Designing an antibody Fv against (R)-mandelonitrile lyase

This site on (R)-mandelonitrile lyase mixes exposed hydrophobic side chains with acidic and basic ones across its strands and loops. An antibody has to cover the nonpolar patches while offering partners to any charges it takes out of water. All structures and outcomes here are computed, so even the convincing effects remain unmeasured predictions.

Target sequence: MWASNGDINASGGLVTFEPGARSAWHTHPYGQYLMVTSGVGLIQEWGKPIREIHPGDVVWCPPDVKHWHGASPATAMTHLAVTGTVDGKNAEWLEKVTDDQYNDR

Starting Fv: VH: QVQLVQSGAEVKKPGSSVKVSCKASGGTFSNSFIHWVRQAPGQGLEWMGIIEVSDGYKYYNQRFKGRVTITADESTSTAYMELSSLRSEDTAVYYCARLYYSGSYAREMDVWGQGTLVTVSS VL: DIVMTQTPLSLSVTPGQPASISCRSSQSLRFTRRYTDLHWYLQKPGQSPQLLIYEVSNRASGVPDRFSGSGSGTDFTLKISRVEAEDVGVYYCMQDYQIPPTFGQGTKLEIK

Computed backbone of the complex, before any changes:
């Protein structure tokens, strides 16, 4: 895990979701890459269906669209997140993902 | 099976507004995204906007910004598209659609309304 | 916006002969190795559009196996192995990789 600095305007982190766990809806003002390292993840961009992400997948989350990601109900999921970060800001957190939204997959 | 039934054809004068309705039947309306797409005579398809019915969150094609308003009434299972400051080039068939069934790993279900012809003439 | 370009714009085919329609996107539509957000629609005369092929190559329910889709990234093809009279209409490719979704110009297929 690393913080942004004057030469690299991105922060990084390794994140694990337990089975069924997921983030809130959120945006990244400078975008985010996710790279799945283990397990089966779920991701949803607003306006689109939930999609599976698998180890080795690299997913671009563009700045202007809210999304969420997490683990499938059956497995934990681990991913590397590389998030554009300027002045310590890299996310705007919005509403929680409801059980109905998560299970509408 | 889900069906989308739209309001009838309209003839409008330039500068006025039109509001087209799209009523869903035979399925769950609250878990869907409703798209609006138009087609001018002899032309292709042009996407206008989308609404998430359950919370009213919406996005408009920038080319219609300021003139299009999309709403939904969950209690009546009806979506609406209103286009203001009408011009002759707004003459088109207006469709509501569920381009694919949101939130399912199951096969996408594509459902379109029958279309509503809006004619703008002086 | 992602621009979708179809060729040809018009096609006249003798029944029983094959047809091929090309669609090119201005940027990659690949989300992951499992998902590419390119779809094909058919609008028969006097009807609303209907989904034909989703995610490049998957036939929608009820679509005959003479229809097939292929392609990758930015270049996509719809093929009809043997054209029938009921295949007349306008074919559109569409991307929903990013908002706004966009359609190709359409390819009108007619029977000769």
């Amino acid at each position: 895990m690393w913080a942004s600095n004057g030469d690299i305007n991105a922060s990084g982190g390794l994140v694990t979701f337990e089975p069924g766990a997921r983030s809130a809806w959120h945006t990244h003002p400078y975008g985010q890459y996710l790279m799945v390292t283990s397990g089966v993840g779920l991701i949803q961009e607003w306006g689109k269906p939930i999609r599976e992400i698998h180890p080795g997948d690299v997913v671009w989350c563009p700045p202007d669209v809210k999304h969420w990601h997490g683990a499938s109900p059956a497995t934990a999921m681990t991913h590397l997140a590389v998030t554009g970060t300027v002045d310590g800001k890299n996310a705007e957190w919005l509403e929680k993902v409801t059980d109905d939204q998560y299970n509408d997959r | 099976q889900v069906q989308l039934v739209q309001s009838g054809a309209e003839v409008k004068k330039p500068g006025s507004s039109v509001k087209v309705s799209c009523k869903a039947s035979g399925g769950t309306f609250s878990n869907s995204f409703i798209h609006w797409v138009r087609q001018a005579p002899g032309q292709g398809l042009e996407w206008m906007g989308i609404i998430e019915v359950s919370d009213g969150y919406k996005y408009y094609n920038q080319r219609f910004k300021g003139r299009v308003t999309i709403t939904a009434d969950e209690s009546t299972s009806t979506a609406y598209m209103e286009l203001s400051s009408l011009r002759s080039e707004d003459t088109a068939v207006y469709y509501c659609a569920r381009l694919y069934y949101s939130g399912s790993y199951a096969r996408e279900m594509d459902v379109w309304g029958q279309g509503t012809l809006v004619t703008v003439s002086s | 916006d992602i621009v979708m370009t179809q060729t040809p714009l018009s096609l006249s085919v003798t029944p029983g002969q094959p047809a091929s329609i090309s669609c090119r996107s201005s940027q990659s539509l690949r989300f992951t190795r499992r998902y590419t957000d390119l779809h094909w629609y058919l609008q028969k005369p006097g009807q609303s559009p209907q989904l034909l092929i989703y995610e490049v190559s998957n036939r929608a329910s009820g679509v005959p196996d003479r229809f097939s889709g292929s392609g990758s990234g930015t270049d996509f093809t719809l093929k009809i192995s043997r054209v029938e009279a009921e295949d007349v209409g306008v074919y559109y490719c569409m991307q929903d990789y990013q908002i706004p979704p966009t359609f190709g110009q359409g390819t009108k297929l007619e029977i000769k």

Numbering runs sequentially along each chain. Each step is compared with the baseline, the best design up to that point.

1. With light R33->P and light Y35->H, the modelled interface improves. In CDR-L1, the arginine's salt bridge to target D57 and hydrogen bond to the target P55 backbone give way to a glancing proline contact. Histidine still rests against target R51 but lacks the tyrosine's hydrogen bond to the target E52 backbone. Light I99 gains contact with target V65, though the contacts hardly explain a net gain. Both substitutions enter the baseline.

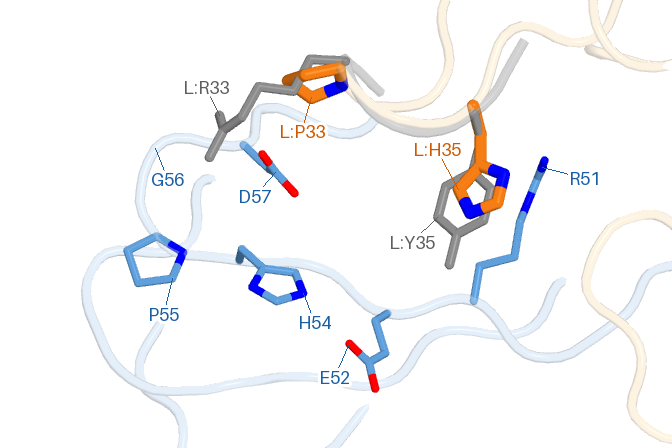
Light R33->P and Y35->H near target R51, E52, P55 and D57, with old side chains gray, new ones orange and target residues blue. The close-ups each come from a single predicted structure, whose polar contacts are dashed; a bond that most other predictions lack is treated as absent in the text.

2. Light D37->Y with light Q98->W comes out far behind in the prediction. The aspartate forms salt bridges with target K48 and R51, while the CDR-L3 glutamine only grazes target P62. The variant cannot be placed reliably, so lost charge pairing and added bulk are only likely causes.

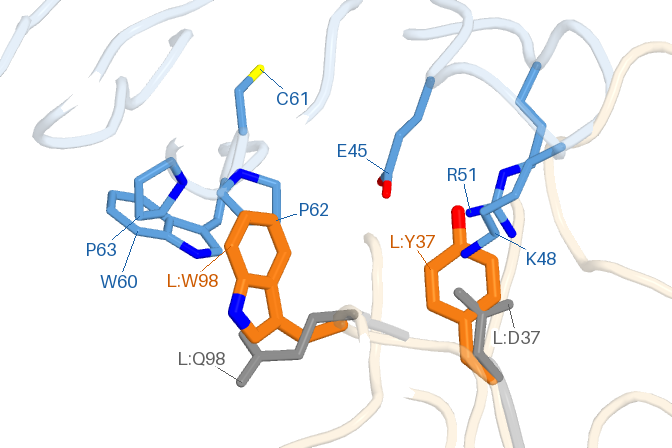
Light Q98->W and D37->Y, overlaid on the earlier pose, near target K48, R51, W60 and P62.

3. Heavy I50->N and heavy S102->Y make the modelled interface deteriorate sharply. In the baseline, the CDR-H2 isoleucine lies against target W46 and the CDR-H3 serine brushes target P49. No dependable pose emerges. A polar amide may suit the indole poorly, or the tyrosine may not fit.

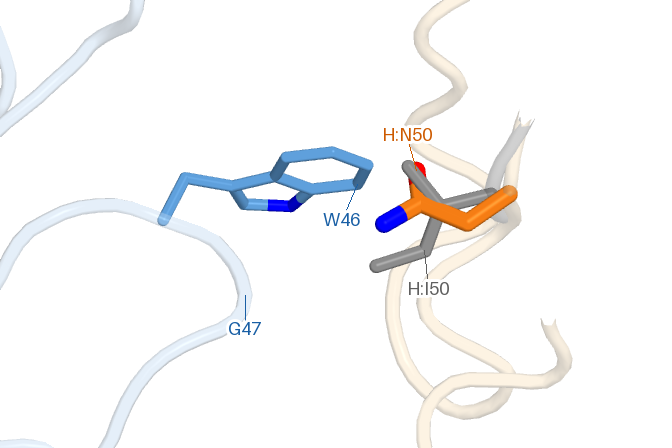
Heavy I50->N, overlaid on the earlier pose, beside target W46 and G47.

4. Heavy M109->D plus the reversion light H35->Y comes out ahead in the prediction. Tyrosine again hydrogen-bonds to the target E52 backbone and lies along target R51 and E52. Heavy 109 has no lasting target contact as either residue, but may influence the shape of CDR-H3, where heavy Y100 now meets target K48 and heavy S102 hydrogen-bonds to target D104. Light R34 loses its salt bridge to target D57, and light I99 leaves target V65. The pair is carried forward.

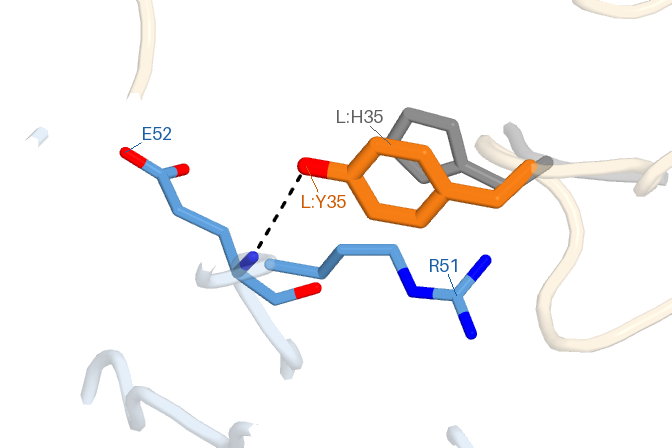
Light H35->Y beside target R51 and E52.

5. Combining light Y35->F, D37->I and Y97->F puts the design far behind in the prediction, with its placement uncertain. Phenylalanine lacks the hydroxyl that can bond to the target E52 backbone, and isoleucine cannot pair with target K48 and R51. Light Y97 has only marginal contacts, so the other two substitutions are likelier culprits.

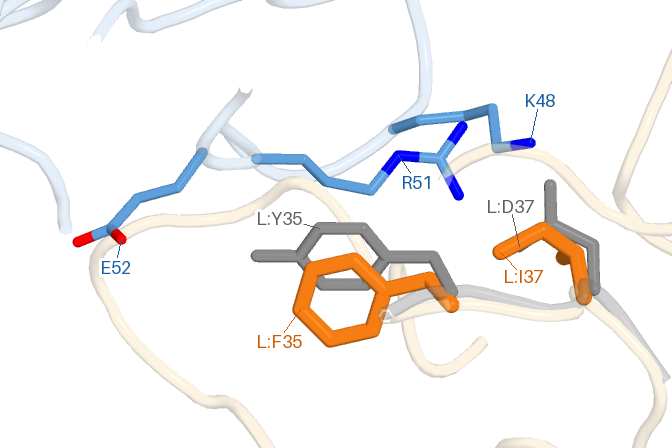
Light Y35->F and D37->I, overlaid on the earlier pose, near target K48, R51 and E52.

6. After heavy E52->L and heavy S102->N, the modelled interface deteriorates badly. Leucine still touches target W46 but cannot accept the hydrogen bond that glutamate does. Asparagine only skims target Q44 and D104, losing the serine's bond to the latter. Either missing bond could matter.

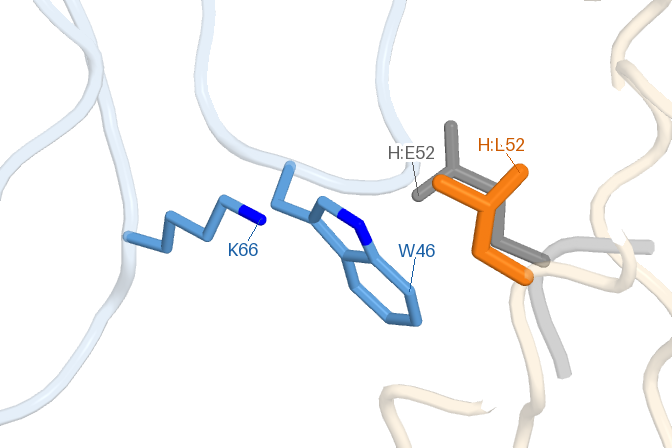
Heavy E52->L near target W46 and K66.

7. Heavy S102->Q, light Y35->K and light D96->Y together fall far behind in the prediction. The original residues hydrogen-bond to target D104, E52 and K48 respectively, the last through the light-chain backbone. The new pose is unreliable, but adding a positive charge and removing a negative one near target K48 and R51 is plausibly unfavorable.

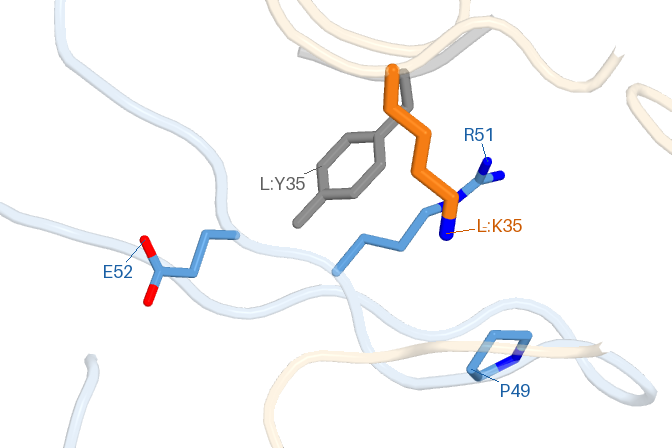
Light Y35->K, overlaid on the earlier pose, near target P49, R51 and E52.

8. With heavy D55->S, light Q98->H and light P100->L, the modelled interface improves. Serine removes a negative charge close to target E95. Where the glutamine has no persistent contact, histidine hydrogen-bonds to target E45 and nestles against target W60 and P62. Light 100 stays essentially out of contact. Reduced repulsion and the new ring contacts may both help, and all three substitutions join the baseline.

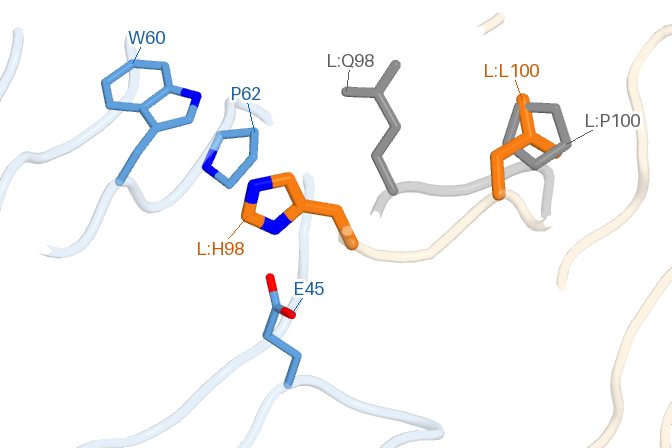
Light Q98->H and P100->L with target E45, W60 and P62.

9. Heavy Y100->M with light H98->Y comes out far behind in the prediction. Methionine keeps only a trace of the tyrosine's contact with target K48 and P49. The new light-chain tyrosine reaches target P62 but loses target E45 and W60, suggesting that an aromatic ring alone does not replace histidine.

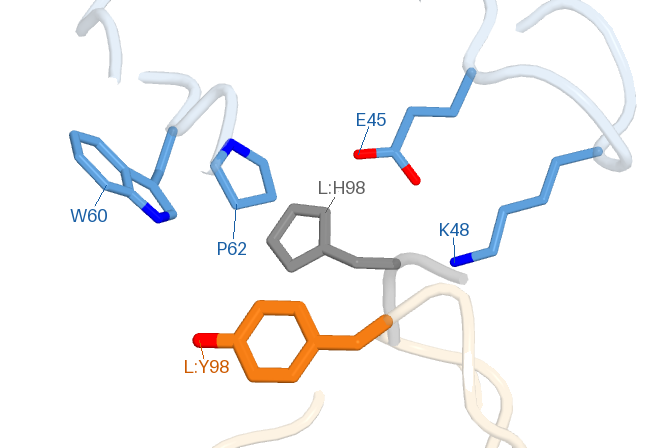
Light H98->Y near target E45, K48, W60 and P62.

10. Heavy F33->Q and light F31->V cause a large deterioration in the modelled interface. Glutamine in CDR-H1 keeps target G47 but loses target W46. Valine seems too short for the patch of target I43, R51 and V59 that phenylalanine covers. A new salt bridge from light E55 to target R51 apparently cannot make up for both rings.

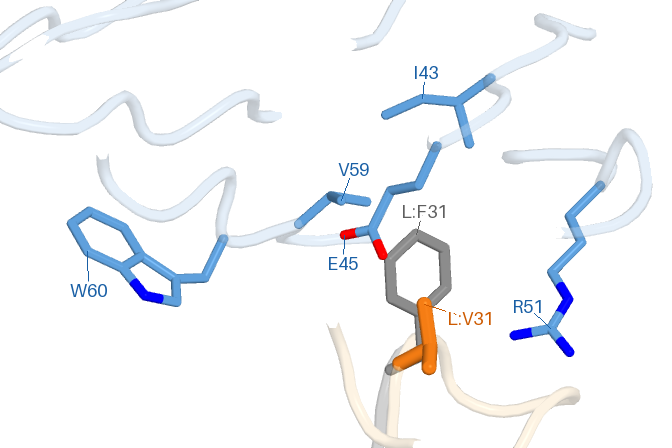
Light F31->V near target I43, R51 and V59.

11. Light R34->L, Y35->L and D37->L leave the design far behind in the prediction. The baseline residues hydrogen-bond to target H54 and E52 and pair with target K48 and R51. Leucine side chains can do none of this, a probable explanation, although there is no trustworthy pose to inspect.

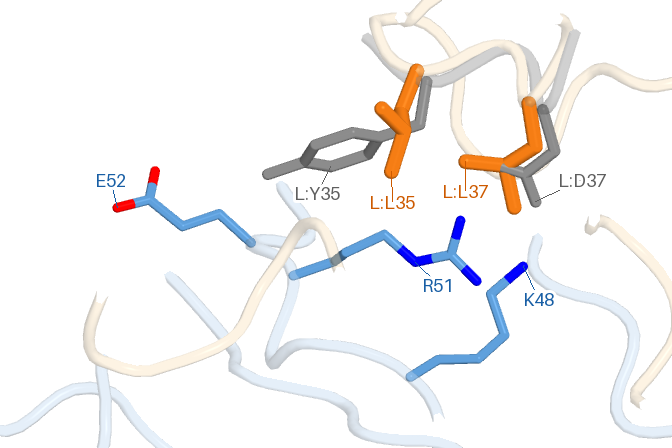
Light Y35->L and D37->L, overlaid on the earlier pose, near target K48, R51 and E52.

12. With heavy Y100->M and light F31->E, the modelled interface deteriorates greatly. Methionine loses hold of target K48 and P49. Glutamate gains salt bridges to target K48 and R51, but abandons target I43 and V59 and sits near the like charge of target E45. Further salt bridges form elsewhere, yet charge pairing seems a poor trade for these aromatic contacts.

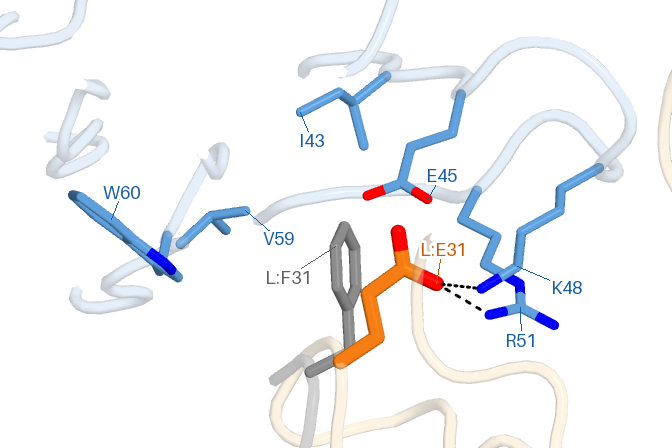
Light F31->E near target I43, E45, K48, R51 and V59.

13. Heavy G103->A, heavy S104->R and light H98->Q come out behind in the prediction. Alanine preserves the backbone hydrogen bond to target D104, and arginine adds contacts along target Y102, N103 and D104. Glutamine, however, gives up target E45, W60 and P62, which may outweigh those gains.

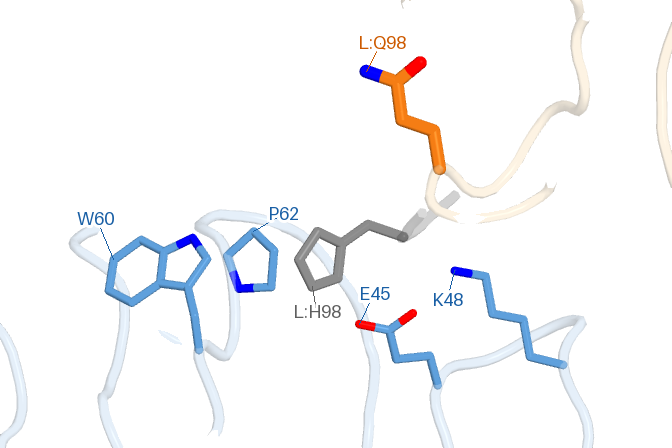
Light H98->Q near target E45, K48, W60 and P62.

14. Pairing heavy A106->S with light D37->I makes the modelled interface deteriorate steeply. Heavy 106 makes no stable contact before or after. Isoleucine forfeits the salt bridges to target K48 and R51, and the light D96 backbone bond to target K48 also disappears. This points to the aspartate, without strictly isolating it.

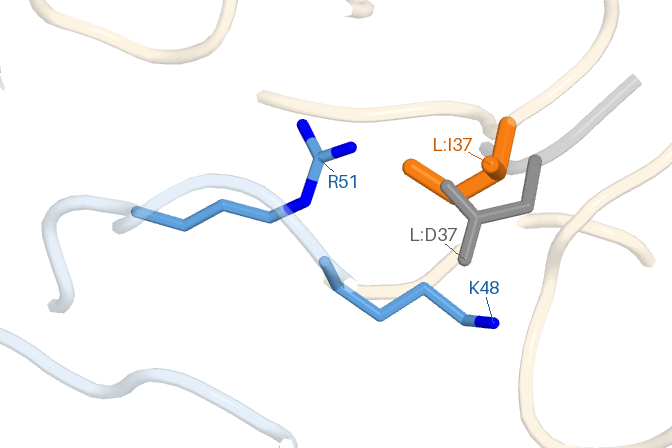
Light D37->I beside target K48 and R51.

15. Heavy Y100->W, heavy A106->L and light H98->I land far behind in the prediction. None of the new side chains engages the target consistently. The tyrosine's contacts with target K48 and P49 vanish along with all of the histidine's, so greater size or hydrophobicity seems no substitute for fit.

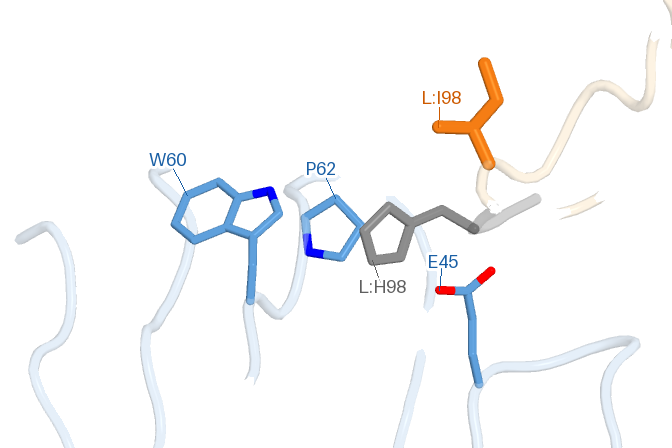
Light H98->I with target E45, W60 and P62.

16. Under heavy G103->K and light F31->M, the modelled interface deteriorates. Lysine retains the backbone bond to target D104. Methionine keeps target R51 but misses target I43 and V59, and light T32 leaves target D57. Despite new salt bridges from light R34 and E55, a flexible chain appears to serve less well than the flat ring.

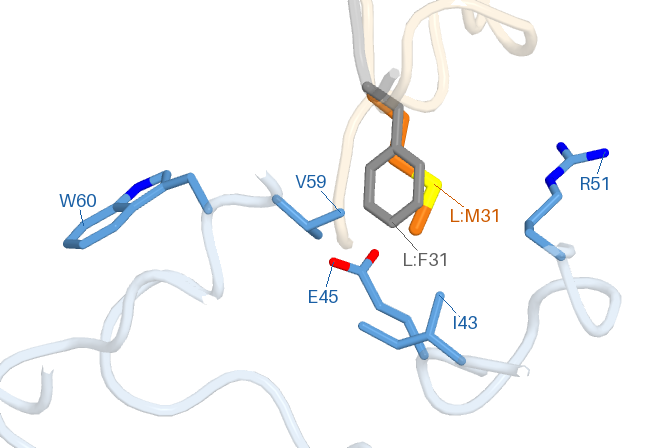
Light F31->M near target I43, R51 and V59.

17. Heavy A106->K with light Y35->D comes out about level in the prediction, so the baseline stays. Lysine finds no regular partner. Aspartate remains against target R51 but loses the hydrogen bond to the target E52 backbone. Light R34 now bonds to that backbone, which may compensate.

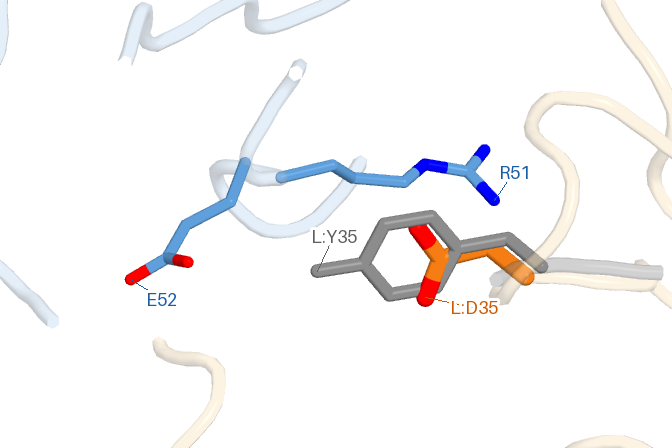
Light Y35->D beside target R51 and E52.

The best design overall is the one from step 8, far ahead of the start in the prediction and with a confidently modelled interface. It carries heavy D55->S and M109->D, plus light R33->P, Q98->H and P100->L.

Final Fv: VH: QVQLVQSGAEVKKPGSSVKVSCKASGGTFSNSFIHWVRQAPGQGLEWMGIIEVSSGYKYYNQRFKGRVTITADESTSTAYMELSSLRSEDTAVYYCARLYYSGSYAREDDVWGQGTLVTVSS VL: DIVMTQTPLSLSVTPGQPASISCRSSQSLRFTPRYTDLHWYLQKPGQSPQLLIYEVSNRASGVPDRFSGSGSGTDFTLKISRVEAEDVGVYYCMQDYHILPTFGQGTKLEIK

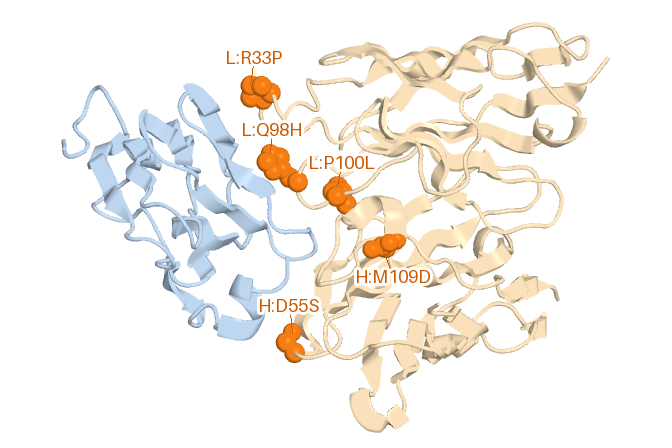
The whole final complex, with the target pale blue, the binder pale orange and side chains that differ from the start as orange spheres.

Because every step combines substitutions, the preferences at single positions are inferences. The predictions favor acidic side chains facing target K48 and R51, above all light D37, with light D96 also pairing with target K48. They favor phenylalanine at light 31 over target I43 and V59, tyrosine at heavy 100 against target K48 and P49, and histidine at light 98 for target E45, W60 and P62.

Around target W46, the favored arrangement is a largely hydrophobic surround of heavy F33, I50, Y57 and Y59, with a hydrogen bond from heavy E52. The small heavy S102 and G103 supply bonds to target D104. Light 35 is more tolerant: tyrosine works well in the models, but histidine and aspartate also appear in designs that hold their ground.

The predictions argue against making the polar CDR-L1 residues hydrophobic, placing acids close to target E45 or E95, and giving up well-fitted rings in exchange for extra salt bridges.